# Nanobody design against a Caldicellulosiruptor excisionase-family protein

The site on this excisionase-family DNA binding domain protein from Caldicellulosiruptor poses a mixed chemical problem. Its helices, loops and short strand present hydrophobic side chains, charged groups and exposed backbone close together. A binder has to cover the nonpolar surface without leaving polar groups buried and unpaired.

Target sequence: MEIINLQKQREKIKRATYSIEEVAKLLGVSYKLASKLVHSKGFPKIQIGRRILIPKDLFWEWLKNNPEIKI

Starting nanobody: QVQLQESGGGLVQAGGSLRLSCAASGRSLSNYNMGWFRQAPGKEREFVATVTASGSFTVYADFVKGRFTLSRDNAKNMVYLQMNSLKPEDTAVYYCGAVRVGYGFDIDSEENYWGQGTQVTVSS

Predicted structure:
């Protein structure tokens, strides 16, 4: 029961967030450039352990307010 | 499967302008994120700008500082880089690149398509 609940919670997080690699692919940039963007001030991110995750809804909202990105 | 051909390069004096074009054939660009990269002699290829397949979001390298404008015309299968206020340090071979949505330029190199490049030379 506890193992199954943890799996469901992890799956929910995966559906709700992008990785840096996924951001790179969505923007059509390299991983290095996407990482630079994600680590910049004011970019929506959360840290879970050693991972940086990007909430999908906050990412798209940020993009709408920043249609020309400078990195 | 996607073939890219750049044009519009040449010799221009500092402060001048050039417009680079990238014509695609083989497939529609509508499912591709498109970009411009450049390489000066003895240096690694450098990111200049990309635009998403929809055309809604554009990313520029910091050194661009509003001097270049990237646009795309999916109906004509064309991508353009308008370069204004050119500086001698902009001298390089400029490459048009394409990557299918869902893939990354340096992540999935086998899904990247590149043109042959067009030389831009900016004299002082």
């Amino acid at each position: 029961m506890e193992i199954i609940n943890l799996q469901k919670q992890r799956e929910k997080i995966k559906r709700a967030t992008y990785s840096i690699e996924e951001v790179a692919k969505l923007l059509g940039v390299s991983y290095k450039l996407a990482s630079k963007l994600v680590h910049s001030k004011g970019f929506p991110k959360i840290q879970i352990g050693r991972r940086i995750l990007i909430p999908k809804d906050l990412f798209w909202e940020w993009l709408k307010n920043n249609p020309e990105i400078k990195i | 499967q996607v073939q890219l051909q750049e044009s519009g390069g040449g010799l221009v004096q500092a402060g001048g302008s050039l417009r680079l074009s990238c014509a695609a054939s083989g497939r529609s660009l509508s499912n591709y994120n498109m970009g411009w990269f450049r390489q000066a002699p003895g240096k690694e290829r450098e990111f200049v700008a990309t635009v998403t397949a929809s055309g809604s979001f554009t990313v520029y390298a910091d050194f661009v500082k509003g001097r270049f404008t990237l646009s795309r015309d999916n109906a004509k299968n064309m991508v353009y880089l308008q370069m204004n206020s050119l500086k001698p340090e902009d001298t390089a071979v400029y490459y048009c690149g394409a990557v299918r949505v869902g893939y990354g330029f340096d992540i999935d190199s086998e899904e990247n398509y590149w043109g042959q490049g067009t030389q831009v030379t900016v004299s002082s």

Every structure and effect described here comes from computational prediction, and none from a binding experiment. Residues are numbered sequentially along each chain, not by an antibody scheme. Each trial makes a replacement in the nanobody and is compared with the working design, the best so far, which is initially the starting nanobody.

## 1. D106S

Asp106, in the binder's CDR3, lies against target Ser30 and hydrogen bonds to the backbone of target Tyr31. Serine here is predicted to destabilize the complex severely, and the variant has no reliable binding pose. Shorter and uncharged, serine may be a poor substitute for a carboxylate facing the backbone at the start of a helix.

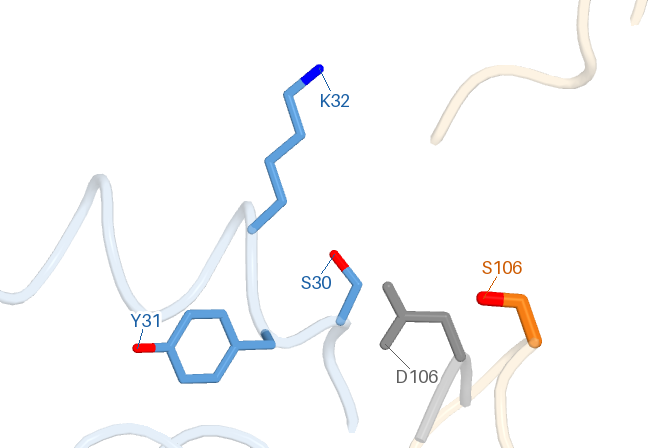
D106S beside target Ser30, Tyr31 and Lys32, with the old side chain in gray, the new one in orange and target residues in blue. In every panel, a dashed line is a polar contact in that particular model; some don't hold up in repeat predictions, and the text doesn't count them.

## 2. N33W

In CDR1, binder Asn33 hydrogen bonds to the backbone of target Lys25 and rests on target Gly28. A large destabilization is predicted for tryptophan, with no dependable placement of the nanobody. The small amide sits close to the target's main chain, where an indole probably neither fits nor preserves the hydrogen bond.

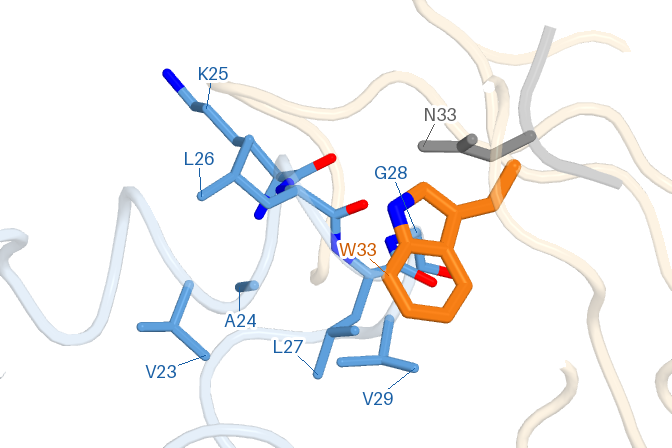
N33W, overlaid on the earlier design's pose, beside target residues Val23 through Val29.

## 3. Y103R

Binder Tyr103, in CDR3, only grazes target Lys25. Arginine is predicted to destabilize the complex and leaves the binding geometry uncertain. A positive charge near the lysine could be unfavorable, though so faint a contact explains little.

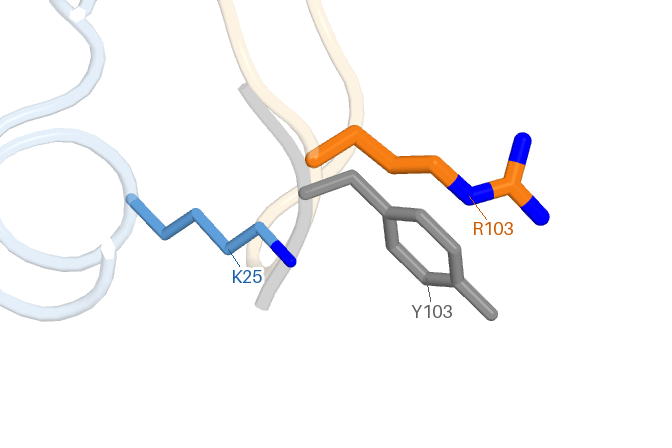
Y103R next to target Lys25.

## 4. Y103K

Lysine now takes the place of binder Tyr103 and its glancing contact with target Lys25. This too is predicted to destabilize the complex, and no trustworthy pose emerges. Both basic replacements also remove a ring, so the loss cannot be assigned to charge alone.

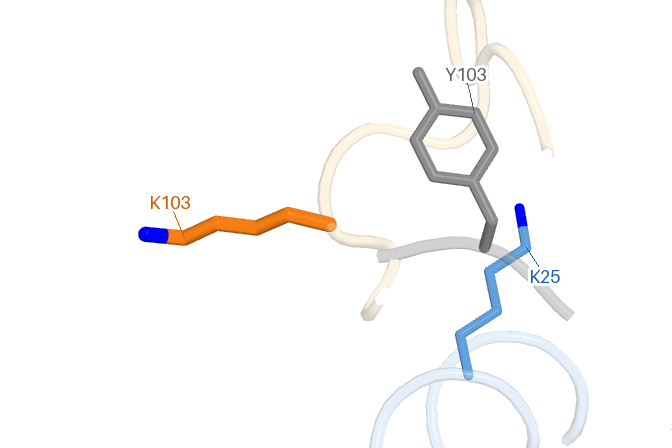
Y103K, overlaid on the earlier design's pose, near target Lys25.

## 5. F57L

Binder Phe57, in CDR2, sits against Trp60 and Leu63 on a target helix. With leucine, the prediction is a strongly destabilized complex whose arrangement is uncertain. Leucine is still hydrophobic, but it may lack the reach and flat face that this patch requires.

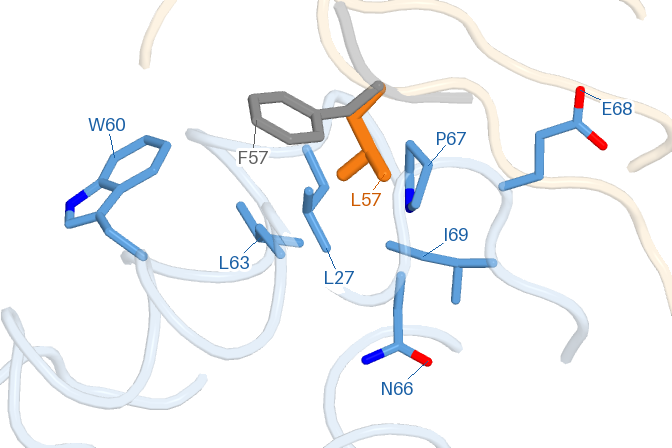
F57L, overlaid on the earlier design's pose, among target Leu27, Trp60, Leu63 and Pro67.

## 6. F57M

This trial puts methionine where binder Phe57 meets target Trp60 and Leu63. It is predicted to destabilize the complex greatly, again without a credible pose. Extra length and flexibility apparently do not make up for a rigid aromatic ring.

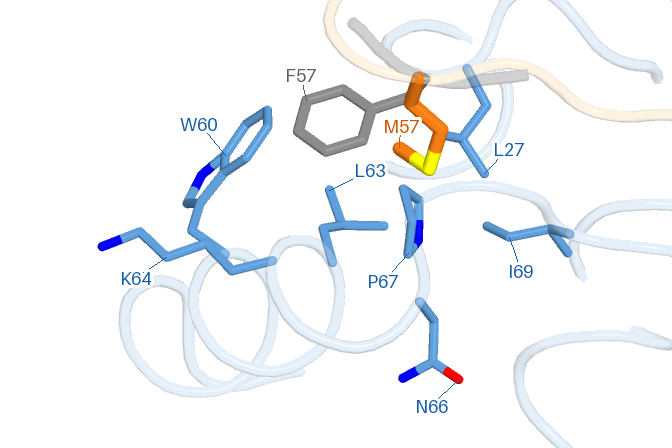
F57M with target Leu27, Trp60, Leu63 and Pro67 around it.

## 7. F57K

Lysine replaces binder Phe57 at the same patch on target Trp60 and Leu63. The predicted destabilization is large, and the nanobody cannot be placed with confidence. Although lysine can interact favorably with a tryptophan face, here it probably gives up the ring's packing while bringing charge to a nonpolar surface.

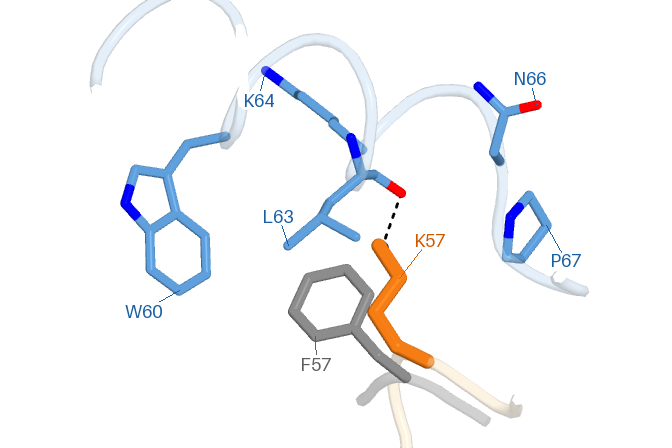
F57K near target Trp60, Leu63, Lys64 and Pro67.

## 8. D106F

Binder Asp106, which contacts target Ser30 and the backbone of target Tyr31, becomes phenylalanine. The change is predicted to destabilize the complex sharply and yields no convincing pose. Since a small polar residue and a large nonpolar one both fare badly, the carboxylate itself seems to matter in the starting design.

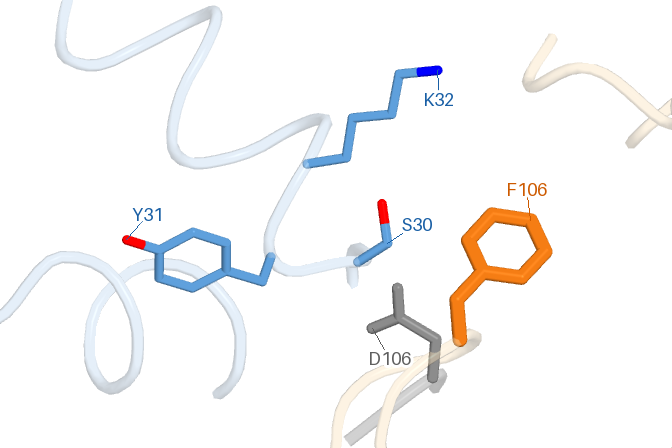
D106F alongside target Ser30, Tyr31 and Lys32.

## 9. F105L

In CDR3, binder Phe105 lies over target Gly28. Leucine is predicted to destabilize the complex, and its contacts cannot be read reliably. Glycine leaves the backbone exposed, and a flat ring plausibly covers that surface better than a branched chain.

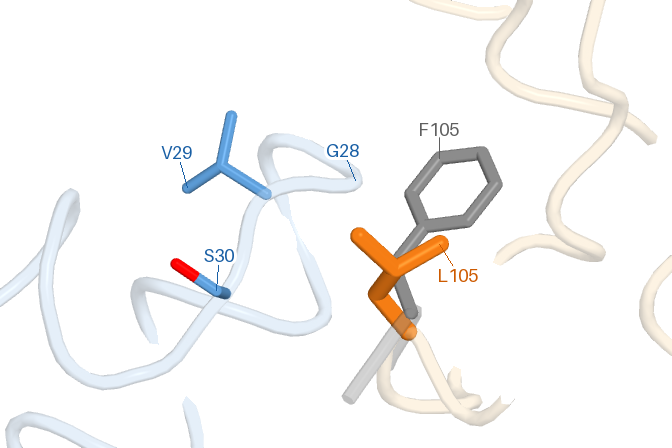
F105L by target Gly28, Val29 and Ser30.

## 10. Y103T

Threonine is substituted for binder Tyr103, which makes only marginal contact with target Lys25. Destabilization is predicted, with the pose left in doubt. Threonine is neutral, so repulsion cannot account for every loss here. The ring may help shape CDR3, but the contacts do not establish this.

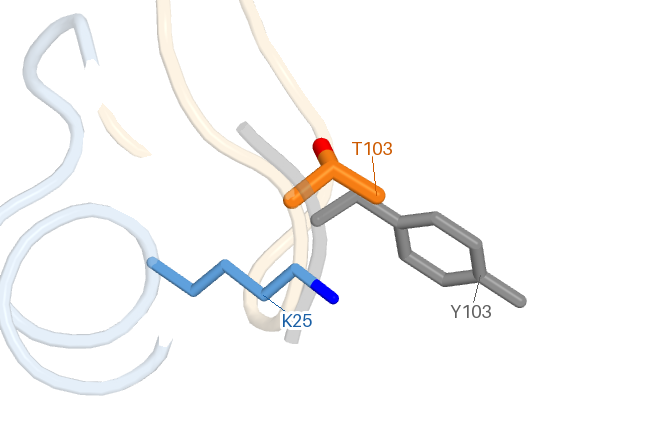
Y103T in the vicinity of target Lys25.

## 11. G104Y

Binder Gly104, also in CDR3, scarcely reaches target Lys25. Tyrosine is predicted to stabilize the complex, and this variant becomes the working design.

The new ring contacts target Glu21, Ala24, Lys25, Ser30 and Tyr31, apparently filling space that glycine leaves empty. Neighboring binder Phe105 gains both packing and a backbone hydrogen bond with target Val29. Meanwhile, binder Thr50 loses its contact with that valine, and binder Asp106 loses its interactions with target Ser30 and Tyr31. The loop seems to trade its earlier polar anchor for broader coverage.

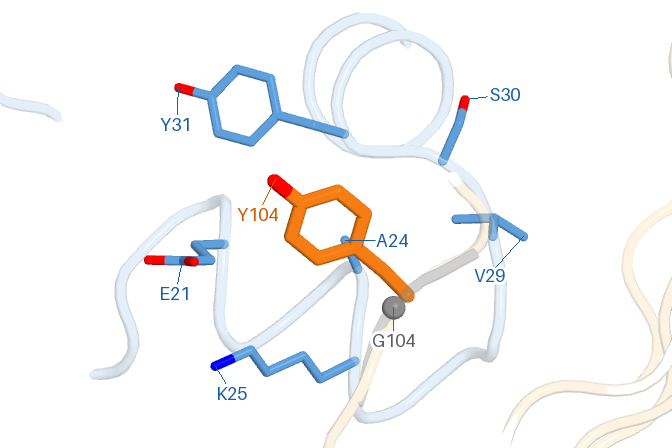
G104Y amid target Glu21, Ala24, Lys25, Val29, Ser30 and Tyr31.

## 12. T52M

Thr52, in the binder's CDR2, touches target Leu27. Relative to the G104Y working design, methionine is predicted to destabilize the complex. It keeps the Leu27 contact and also reaches target Leu26 and Trp60, so wider contact does not guarantee a better design. Crowding or the cost of ordering a flexible chain may be responsible, but the contacts alone do not say.

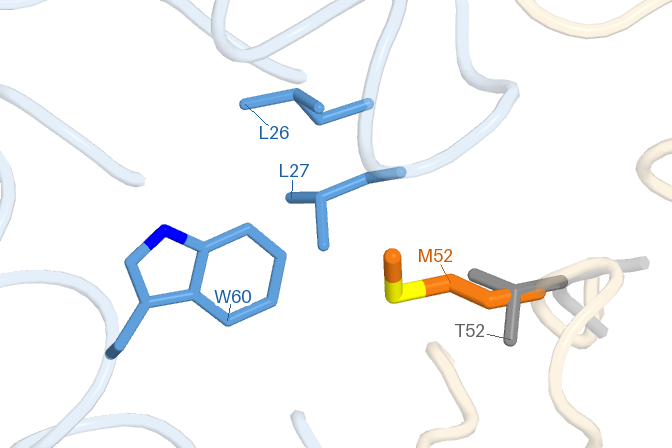
T52M against target Leu26, Leu27 and Trp60.

## 13. Y103H

Binder Tyr103, still just brushing target Lys25, is changed to histidine. The predicted stability of the complex is essentially unchanged, and the working design keeps tyrosine. Histidine makes the same faint contact. Its tolerance fits a preference for a ring, although arginine, lysine and threonine were tested before G104Y and are not strictly comparable.

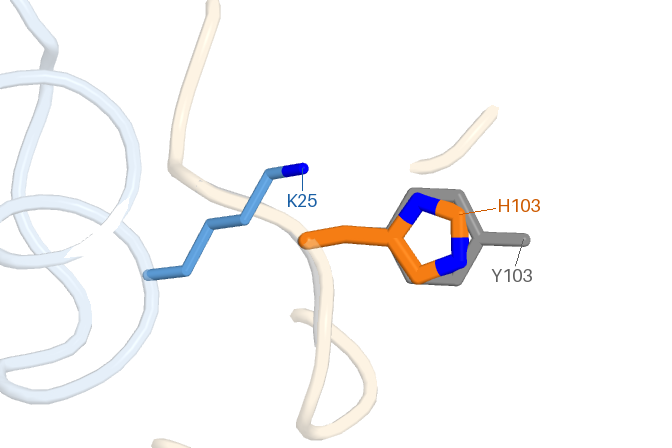
Y103H close to target Lys25.

## 14. F57Y

In the working design, binder Phe57 contacts target Pro67 as well as Trp60 and Leu63. Tyrosine is predicted to stabilize the complex and is carried forward, giving F57Y/G104Y. It touches the same residues and retains the aromatic face that leucine, methionine and lysine lack. No new hydrogen bond to the target appears, so the benefit of the hydroxyl is unexplained.

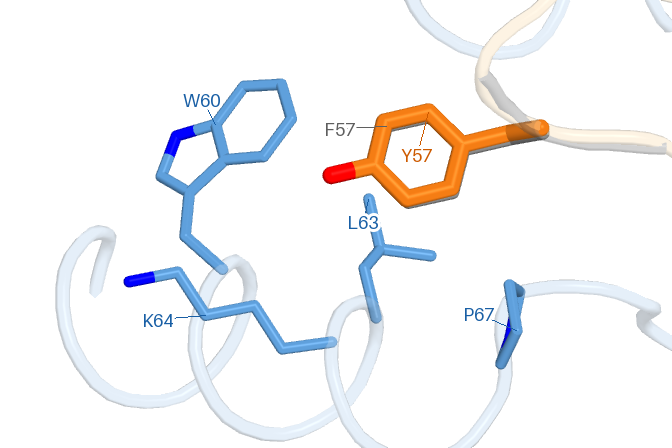
F57Y with target Trp60, Leu63, Lys64 and Pro67.

## 15. T58K

Binder Thr58, in CDR2, forms main-chain hydrogen bonds with target Pro67 and Ile69. The model predicts that lysine stabilizes the complex, and the replacement joins the working design. The backbone pairing persists, while the longer side chain now lies along target Glu68. Added packing and complementary charge are likely contributors, though no salt bridge is modelled.

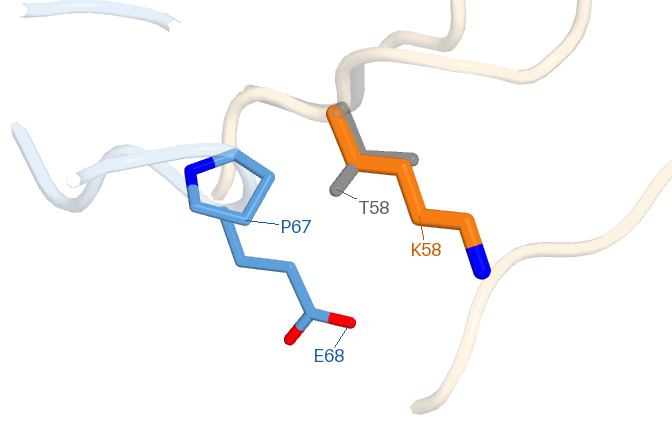
T58K beside target Pro67 and Glu68.

## 16. K58G

Glycine replaces binder Lys58, which pairs with the backbone of target Pro67 and Ile69 and rests against target Glu68. This is predicted to destabilize the complex, so lysine stays. The hydrogen bonds survive and binder Val59 gains a contact with target Leu27, but the Glu68 contact disappears. That loss, perhaps together with glycine's flexibility in a strand, suggests that the side chain contributes beyond backbone pairing.

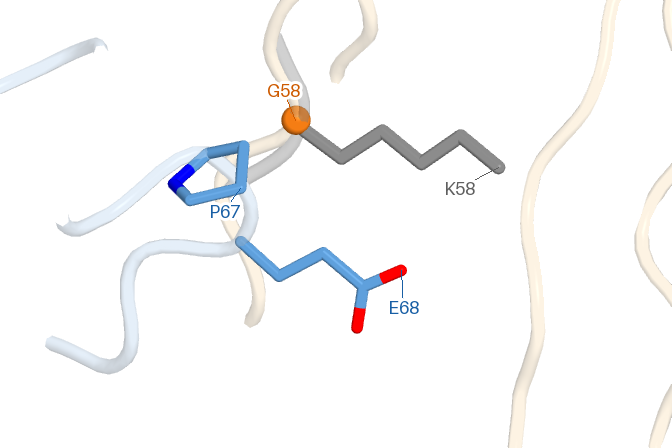
K58G near target Pro67 and Glu68.

## The resulting design

The best design overall is F57Y/T58K/G104Y. Together, these replacements are predicted to stabilize the complex greatly relative to the start, and the interface is modelled with confidence.

Final nanobody: QVQLQESGGGLVQAGGSLRLSCAASGRSLSNYNMGWFRQAPGKEREFVATVTASGSYKVYADFVKGRFTLSRDNAKNMVYLQMNSLKPEDTAVYYCGAVRVGYYFDIDSEENYWGQGTQVTVSS

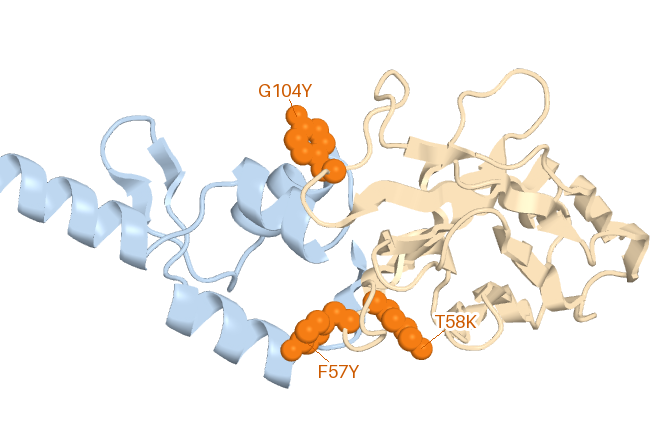
The whole final complex, with the target in pale blue, the binder in pale orange and the side chains that differ from the start as orange spheres.

## What this target wants from a binder

Around the target's Glu21 to Tyr31 segment, the predictions favor aromatic cover from CDR3: tyrosine at binder position 104, and phenylalanine at 105 over target Gly28 and Val29. They also favor a compact polar residue at binder position 33, where asparagine bonds to the target Lys25 backbone, and a small one at 52, where threonine meets target Leu27.

Toward the target's C terminus, they favor an aromatic residue at binder position 57, preferably tyrosine, against target Trp60, Leu63 and Pro67. Lysine at 58 suits target Glu68. The main chain of binder Lys58, Tyr60 and Asp62 pairs with target Pro67, Ile69 and Ile71. Binder Val59 and Phe47 add hydrophobic contacts, though neither is varied here.

The predictions disfavor the nonaromatic replacements tried at binder positions 57, 103 and 105, tryptophan at 33, methionine at 52 and glycine at 58. Binder Asp106 is a cautious one to keep: both replacements are predicted to be very costly in the starting design, but neither is retested after G104Y removes its contacts.